The target was a DUF982 domain-containing protein from Rhizobiaceae.

Target sequence: MAPLFFDRAAYVRRTSSIEEIACLEEVFDFLDEWPEERRDLAYDTLHAACRKAANGSFPLEAIRRNFELFAKRAGLLVEIESVPRFGPRDRNRTVGN

Starting nanobody, numbered sequentially along its chain: EVQLVESGGGVVQPGGSLRLSCAASGFTISRFTMYWYRQAAGIERELIASIYRGNFTFYVDSVKGRFTISRDNSENTMYLQMNSLRAEDTGLYYCAAFLSRYSPSSPRGMYWGQGTLVTVSS

Backbone model:
């Protein structure tokens, strides 16, 4: 099995860009960069769920949804389905520039 | 330049042990998920073990209890300890890393070593 990719990616706002989070590994990277002083219960819960998903004991698509909720509460989530990121492209490509 | 170089493959008898190494350069292994894959003749390359930040690990059932993935961050090297080897463990073993957008100096994607051959035969 390749790295644990989601059926659809999540998108988060960075300082000067939109970042695609397409797999469990990228959620771990996001969490590692999260400020230590902001690592509350929501952070710990998501991180624990990610570890379970890596072991196959938690649904991968639930991680994407839980990550989106985490990002939304932080004001970082980009709702891609209502706002095209770039010009026309196939449904499996959401970041192209 | 990102580079992964496997070593330690060889011929071993069933029930024997072998330790593979994956020396990494161009990135810091402790910041990314690292993997061991294997490929037997005529079969697709298969994931067998993963090691993530915080050193938690994943193994496929066929190697669980027999193989141990680890890494030495000071040597920037990942290992696979293979015990109780069986004929079906014969194959070409690859280390791999998924480099996310964590470091802007490295394009996002999977990076692979060249592979090291393990032969388990009597």

Every structure and every effect on binding described here was computed, not measured.

## Variant 1: S100->H

The mutation S100->H, in the nanobody's CDR3, lowered computed binding. The serine had made a hydrogen bond to target D29, whereas with histidine the complex could not be modelled reliably. The larger ring may have fitted poorly where a small hydroxyl had sat. The starting design remained the incumbent, the best design so far.

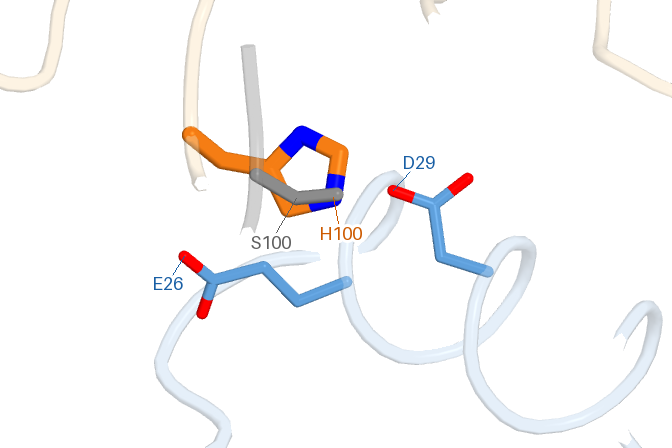
S100->H beside target E26 and D29, with the old side chain in gray, the new one in orange and target residues in blue. These views use one predicted model apiece and draw its polar contacts as dashes; the discussion ignores those that don't recur across predictions.

## Variant 2: Y102->R and M110->L

With Y102->R and M110->L, both in CDR3, computed binding went up. The tyrosine had packed against target E33. Arginine kept that contact, touched target D29 and formed salt bridges with target E19 and E33, despite lying near the target's positive R14. Leucine rested on target P3 as methionine had, while binder R53 lost its packing against target D29. The new charge pairs were the likelier cause, although neither mutation was tested alone. Both were carried forward.

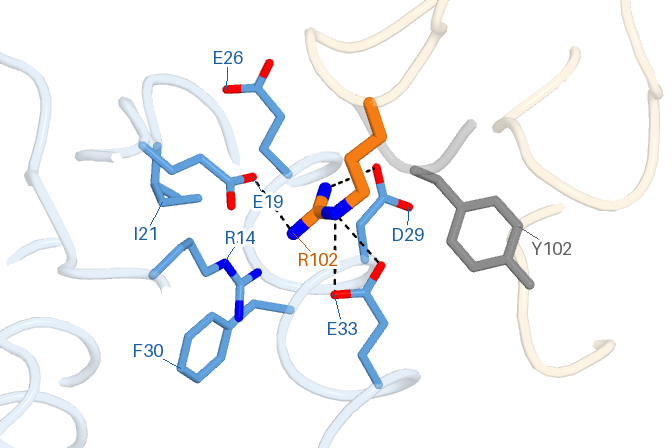
Y102->R among target R14, E19, D29 and E33.

## Variant 3: F58->V

Computed binding rose when F58->V was introduced in CDR2. In the incumbent, phenylalanine lay against target R51, A54 and N55; valine reached only the latter two. A compact hydrophobic group perhaps sat more comfortably on this helix, even though it touched less of it. The variant became the incumbent.

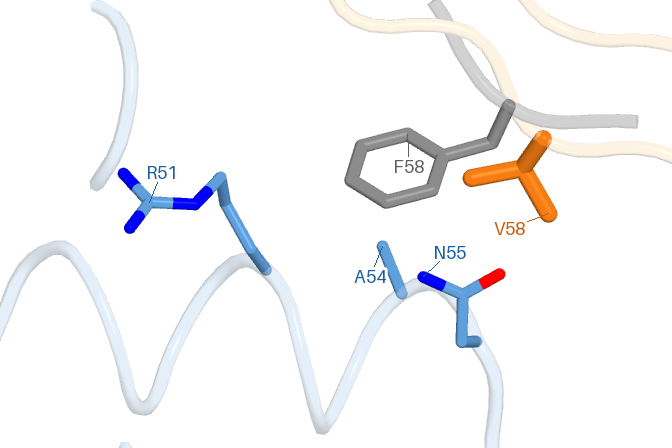
F58->V next to target R51, A54 and N55.

## Variant 4: T33->V, Y52->F and F56->I

Combining T33->V in CDR1 with Y52->F and F56->I in CDR2 sent computed binding sharply down. Binder T33 had touched target E25, binder Y52 had covered target E25, F28 and A54, and binder F56 had met target F28 and R51. No dependable model of the new complex emerged. Two hydroxyls and an aromatic ring had been removed at once, so the loss could not be assigned to one mutation. None was kept.

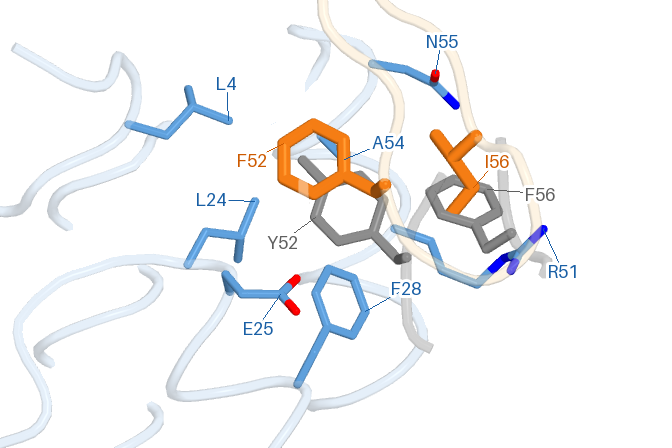
Y52->F and F56->I near target E25, F28, R51 and A54.

## Variant 5: T33->R and F98->A

T33->R in CDR1 and F98->A in CDR3 together caused a large fall in computed binding. Binder F98 had packed against target P3, F5, C23, E25 and E26, and binder T33 against the same E25. The variant's placement on the target was uncertain. Alanine probably left a cavity, and arginine may have crowded the threonine's site. The incumbent stood.

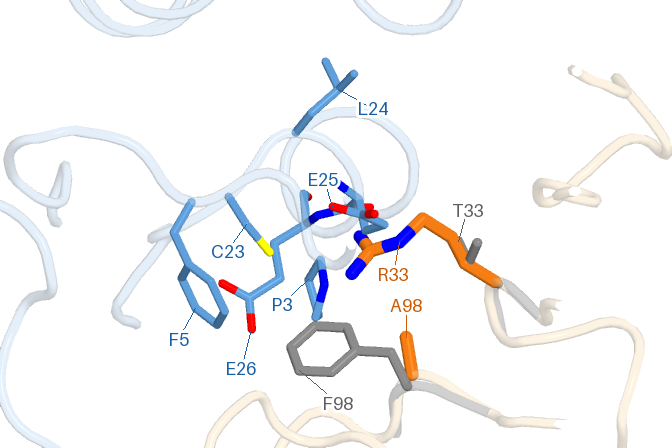
T33->R and F98->A, superimposed on the earlier design's pose, with target P3, F5, C23, E25 and E26.

## Variant 6: I29->V, R101->G and P104->V

This variant joined I29->V in CDR1 to R101->G and P104->V in CDR3, and computed binding went up. Binder positions 29 and 104 had no consistent target contact before or after. Binder R101 gave up packing and a salt bridge with target E33, leaving a glycine that only grazed target E26. Meanwhile, binder R53 gained packing against target E33, and binder R102 packed on target E19 and renewed a salt bridge to it that had come and gone between models. The loops may have settled into a better arrangement, but no single mutation could be credited. All three entered the incumbent.

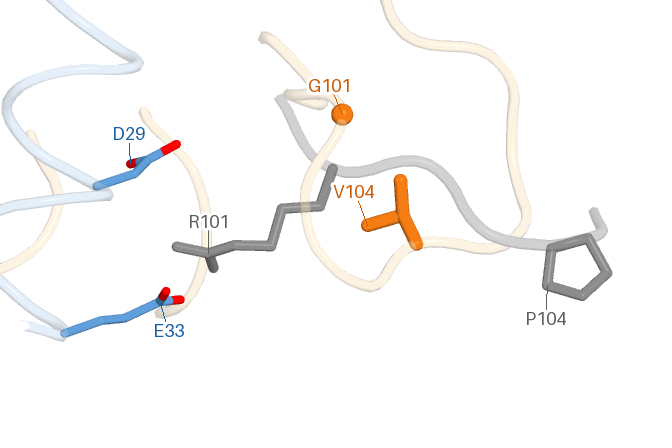
R101->G and P104->V, with target D29 and E33.

## Variant 7: G109->Y

G109->Y in CDR3 raised computed binding. Neither residue made a persistent target contact, but the rest of the loop adjusted. Binder S100 moved its hydrogen bond from target D29 to E26, while binder R102 gained packing against target I21 and a main-chain hydrogen bond to the backbone of target E20. Glycine is unusually flexible, so replacing it plausibly steadied a favorable loop shape. The tyrosine was retained.

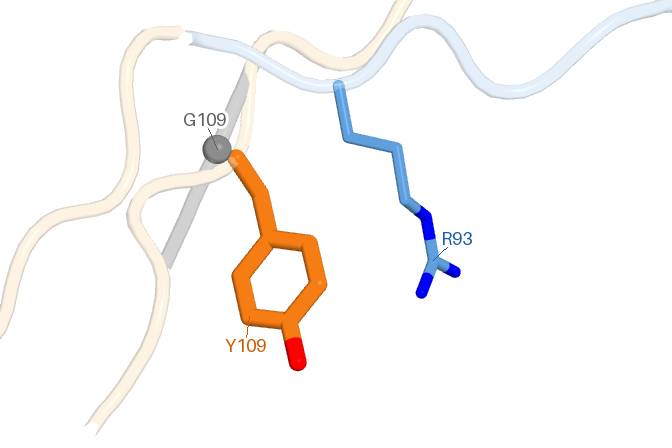
G109->Y near target R93, with the old binder superimposed on the new pose.

## Variant 8: Y109->W

Y109->W left computed binding essentially unchanged. Like tyrosine, tryptophan found no lasting partner on the target, which suggested that extra aromatic surface had little to offer at this CDR3 position. The incumbent kept its tyrosine.

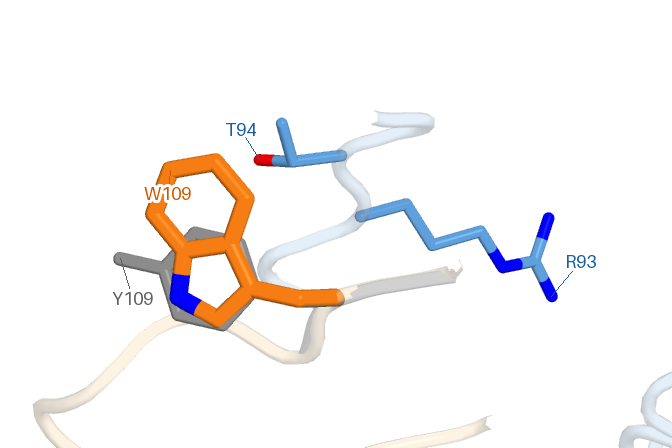
Y109->W beside target R93 and T94.

## Variant 9: F32->Y, S100->P and L110->S

When F32->Y in CDR1 accompanied S100->P and L110->S in CDR3, computed binding dropped steeply. Binder position 32 stayed out of regular contact. Proline still packed against target E26 but lost serine's hydrogen bond to it. Binder R102 lost its packing on target E19 and its backbone bond to target E20, and binder R53 no longer packed on target D29.

Other contacts appeared. Where leucine had merely brushed the target, binder S110 made hydrogen bonds with target N92, R93 and V95, and binder Y37 and R45 reached the target's two termini. Chain ends are often mobile, so these gains may have been poor compensation for a disturbed CDR3. The variant was discarded.

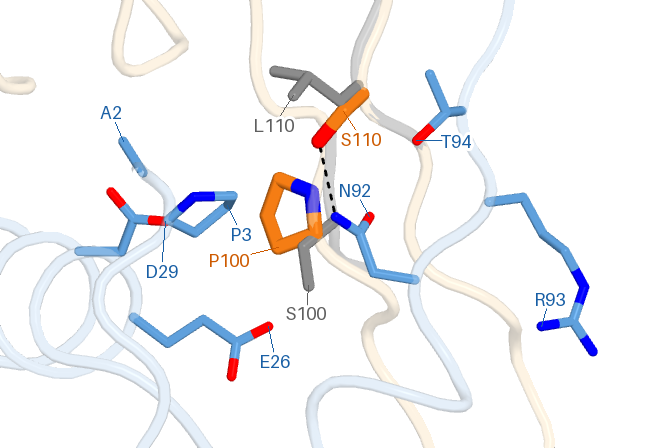
L110->S and S100->P, with target A2, P3, E26, D29, N92 and R93.

## Variant 10: F98->D

The single CDR3 mutation F98->D drove computed binding far down. The ring had spanned target P3, F5, C23, E25 and E26, and without it no reliable arrangement was found. Aspartate probably both removed hydrophobic packing and brought a negative charge up against the glutamates. Phenylalanine stayed.

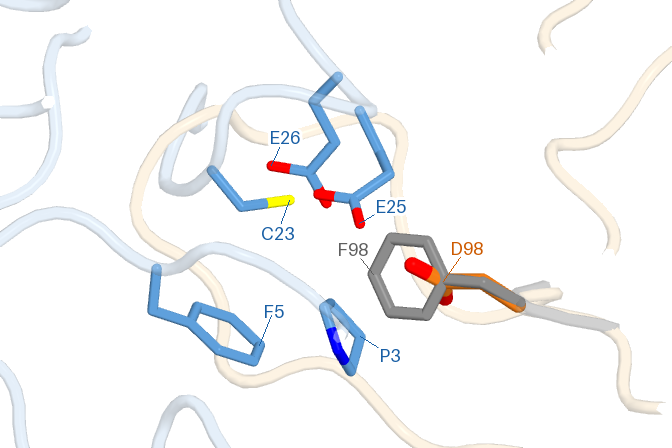
F98->D, superimposed on the earlier design's pose, among target P3, F5, C23, E25 and E26.

## Variant 11: R102->K

After R102->K in CDR3, computed binding held about level. Lysine reproduced the salt bridges with target E19 and E33, the packing on target E19, I21 and E26, and the backbone bond to target E20. The close approach to target R14 disappeared without evident benefit. A long, positive side chain of either kind seemed sufficient, and the incumbent kept arginine.

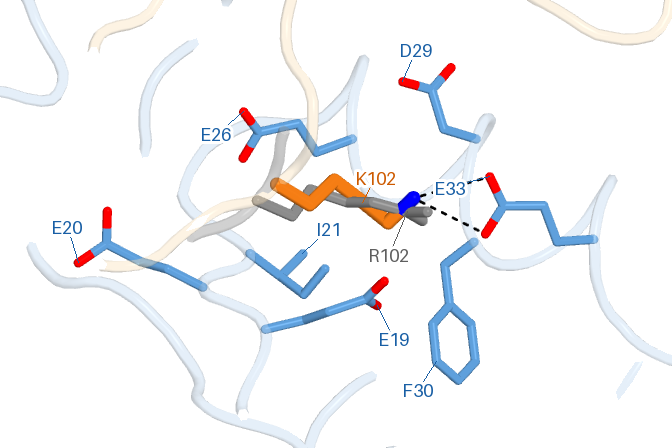
R102->K surrounded by target E19, E20, I21, E26 and E33.

## Variant 12: T33->R and R108->V

Pairing T33->R in CDR1 with R108->V in CDR3 greatly reduced computed binding. Binder R108 had formed salt bridges with target E20 and E26, bonded to the backbone of that E20 and packed on target F5 and E26. The variant could not be placed with confidence. Valine lacked arginine's charge and reach, but replacing the threonine beside target E25 could also have contributed. Neither mutation was adopted.

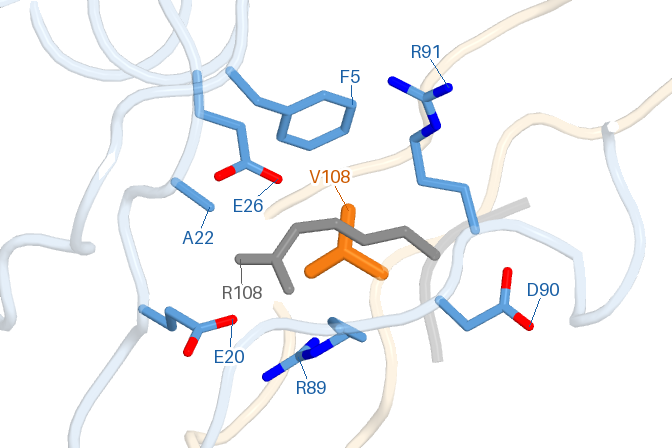
R108->V near target F5, E20 and E26.

## Variant 13: T33->E and R108->Y

With T33->E and R108->Y, computed binding again fell a long way, and the model was too uncertain to show new contacts. Glutamate would have faced a like charge in target E25, while tyrosine offered bulk but no salt bridges to target E20 and E26. The two effects could not be separated, and the incumbent was unchanged.

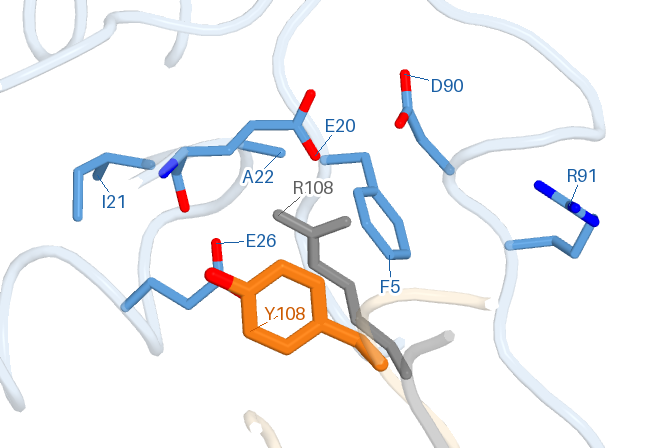
R108->Y, superimposed on the earlier design's pose, with target F5, E20 and E26.

## Variant 14: V104->K

V104->K in CDR3 made no appreciable difference to computed binding. In the incumbent, valine had come to rest against target Y11. Lysine kept that contact and added packing on target E20 without a salt bridge, while binder R102 lost its packing on target E19. The gain and loss may have cancelled. Valine remained.

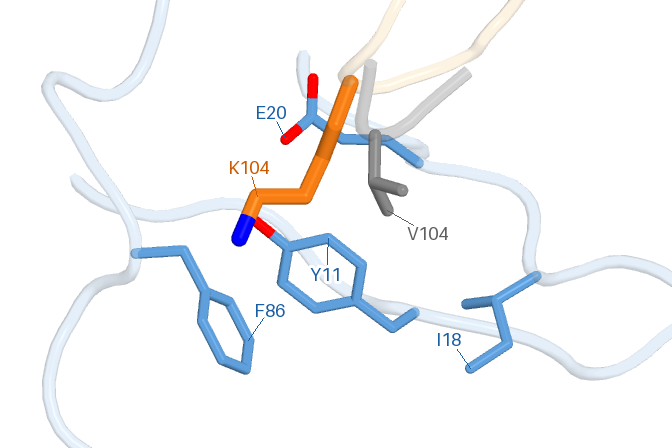
V104->K beside target Y11, I18 and E20.

## Variant 15: R108->I

On its own, R108->I brought computed binding down heavily, and no trustworthy complex was predicted. Isoleucine could in principle have packed on target F5, but it could not replace the salt bridges to target E20 and E26. This variant isolated the arginine's importance, most likely a matter of charge and reach, and was rejected.

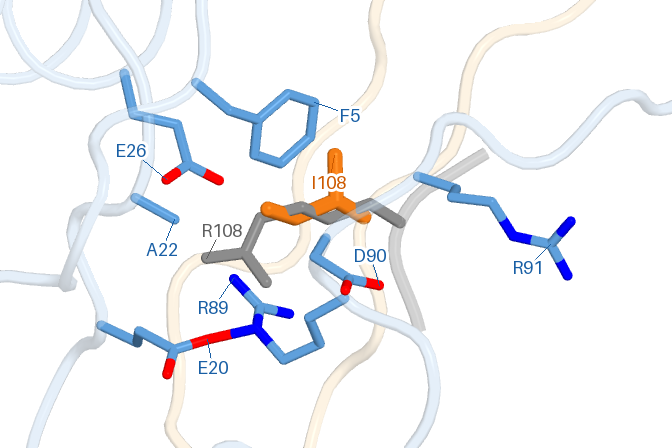
R108->I next to target F5, E20 and E26.

## Variant 16: Y52->F and Y109->S

Y52->F in CDR2 was combined with Y109->S in CDR3, and computed binding scarcely moved. Phenylalanine preserved the packing on target E25, F28 and A54, binder position 109 still lacked a stable contact, and binder R102 no longer lay close to target R14. Unless the mutations offset each other, neither the hydroxyl at 52 nor the ring at 109 was needed. That pointed to T33->V or F56->I as the likelier trouble in variant 4. The incumbent was retained.

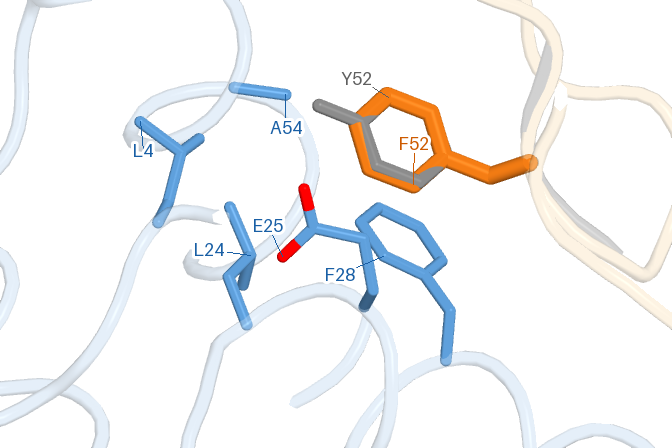
Y52->F against target E25, F28 and A54.

## Variant 17: T33->K

The CDR1 mutation T33->K lowered computed binding severely. Lysine kept threonine's contact with target E25 and added packing and a salt bridge with target D29, and binder Y37 gained a hydrogen bond to the backbone of target A2. However, binder R53 lost its packing on target D29 and E33. The lysine may have intruded on an acidic patch that this arginine already served. Threonine was kept.

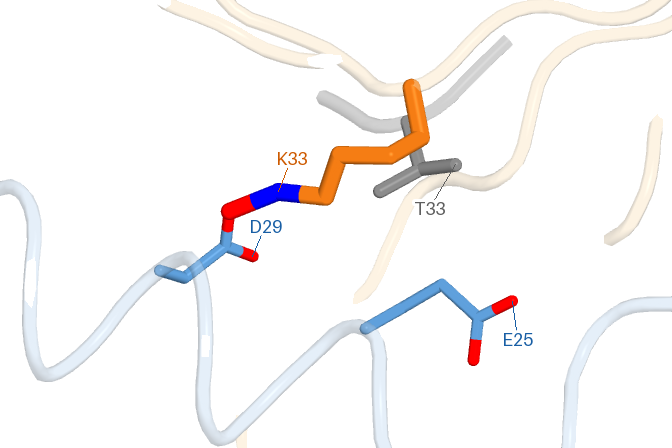
T33->K beside target E25 and D29.

## The final design and the target's preferences

The best design was variant 7, which carried I29->V, F58->V, R101->G, Y102->R, P104->V, G109->Y and M110->L. Its computed binding was far above that of the starting nanobody, and its interface was predicted with confidence.

Final sequence: EVQLVESGGGVVQPGGSLRLSCAASGFTVSRFTMYWYRQAAGIERELIASIYRGNFTVYVDSVKGRFTISRDNSENTMYLQMNSLRAEDTGLYYCAAFLSGRSVSSPRYLYWGQGTLVTVSS

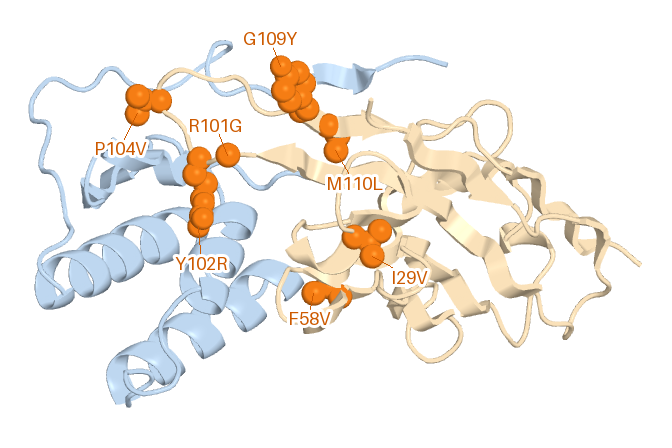
The final complex, with the target in pale blue, the binder in pale orange and side chains that differ from the start as orange spheres.

The predictions favored a binder that met this acidic surface with well-placed positive charges: arginine at 108 for target E20 and E26, and arginine or lysine at 102 for target E19 and E33. Binder R53 paired with target D32 and E33, and binder Y35 bonded to target E25, though neither was varied. Aromatic packing came from binder F98 on the patch around target P3, F5 and C23, and from binder Y52 and F56 around target F28, with phenylalanine apparently acceptable at 52.

Elsewhere on the binder, the predictions favored small side chains: threonine at 33, valine at 58 and a hydrogen-bonding serine at 100. A residue other than glycine at 109 appeared to help indirectly. They disfavored removing the ring at 98 or the charge at 108, placing histidine or proline at 100, and putting a long or charged residue at 33, even one that gained a salt bridge.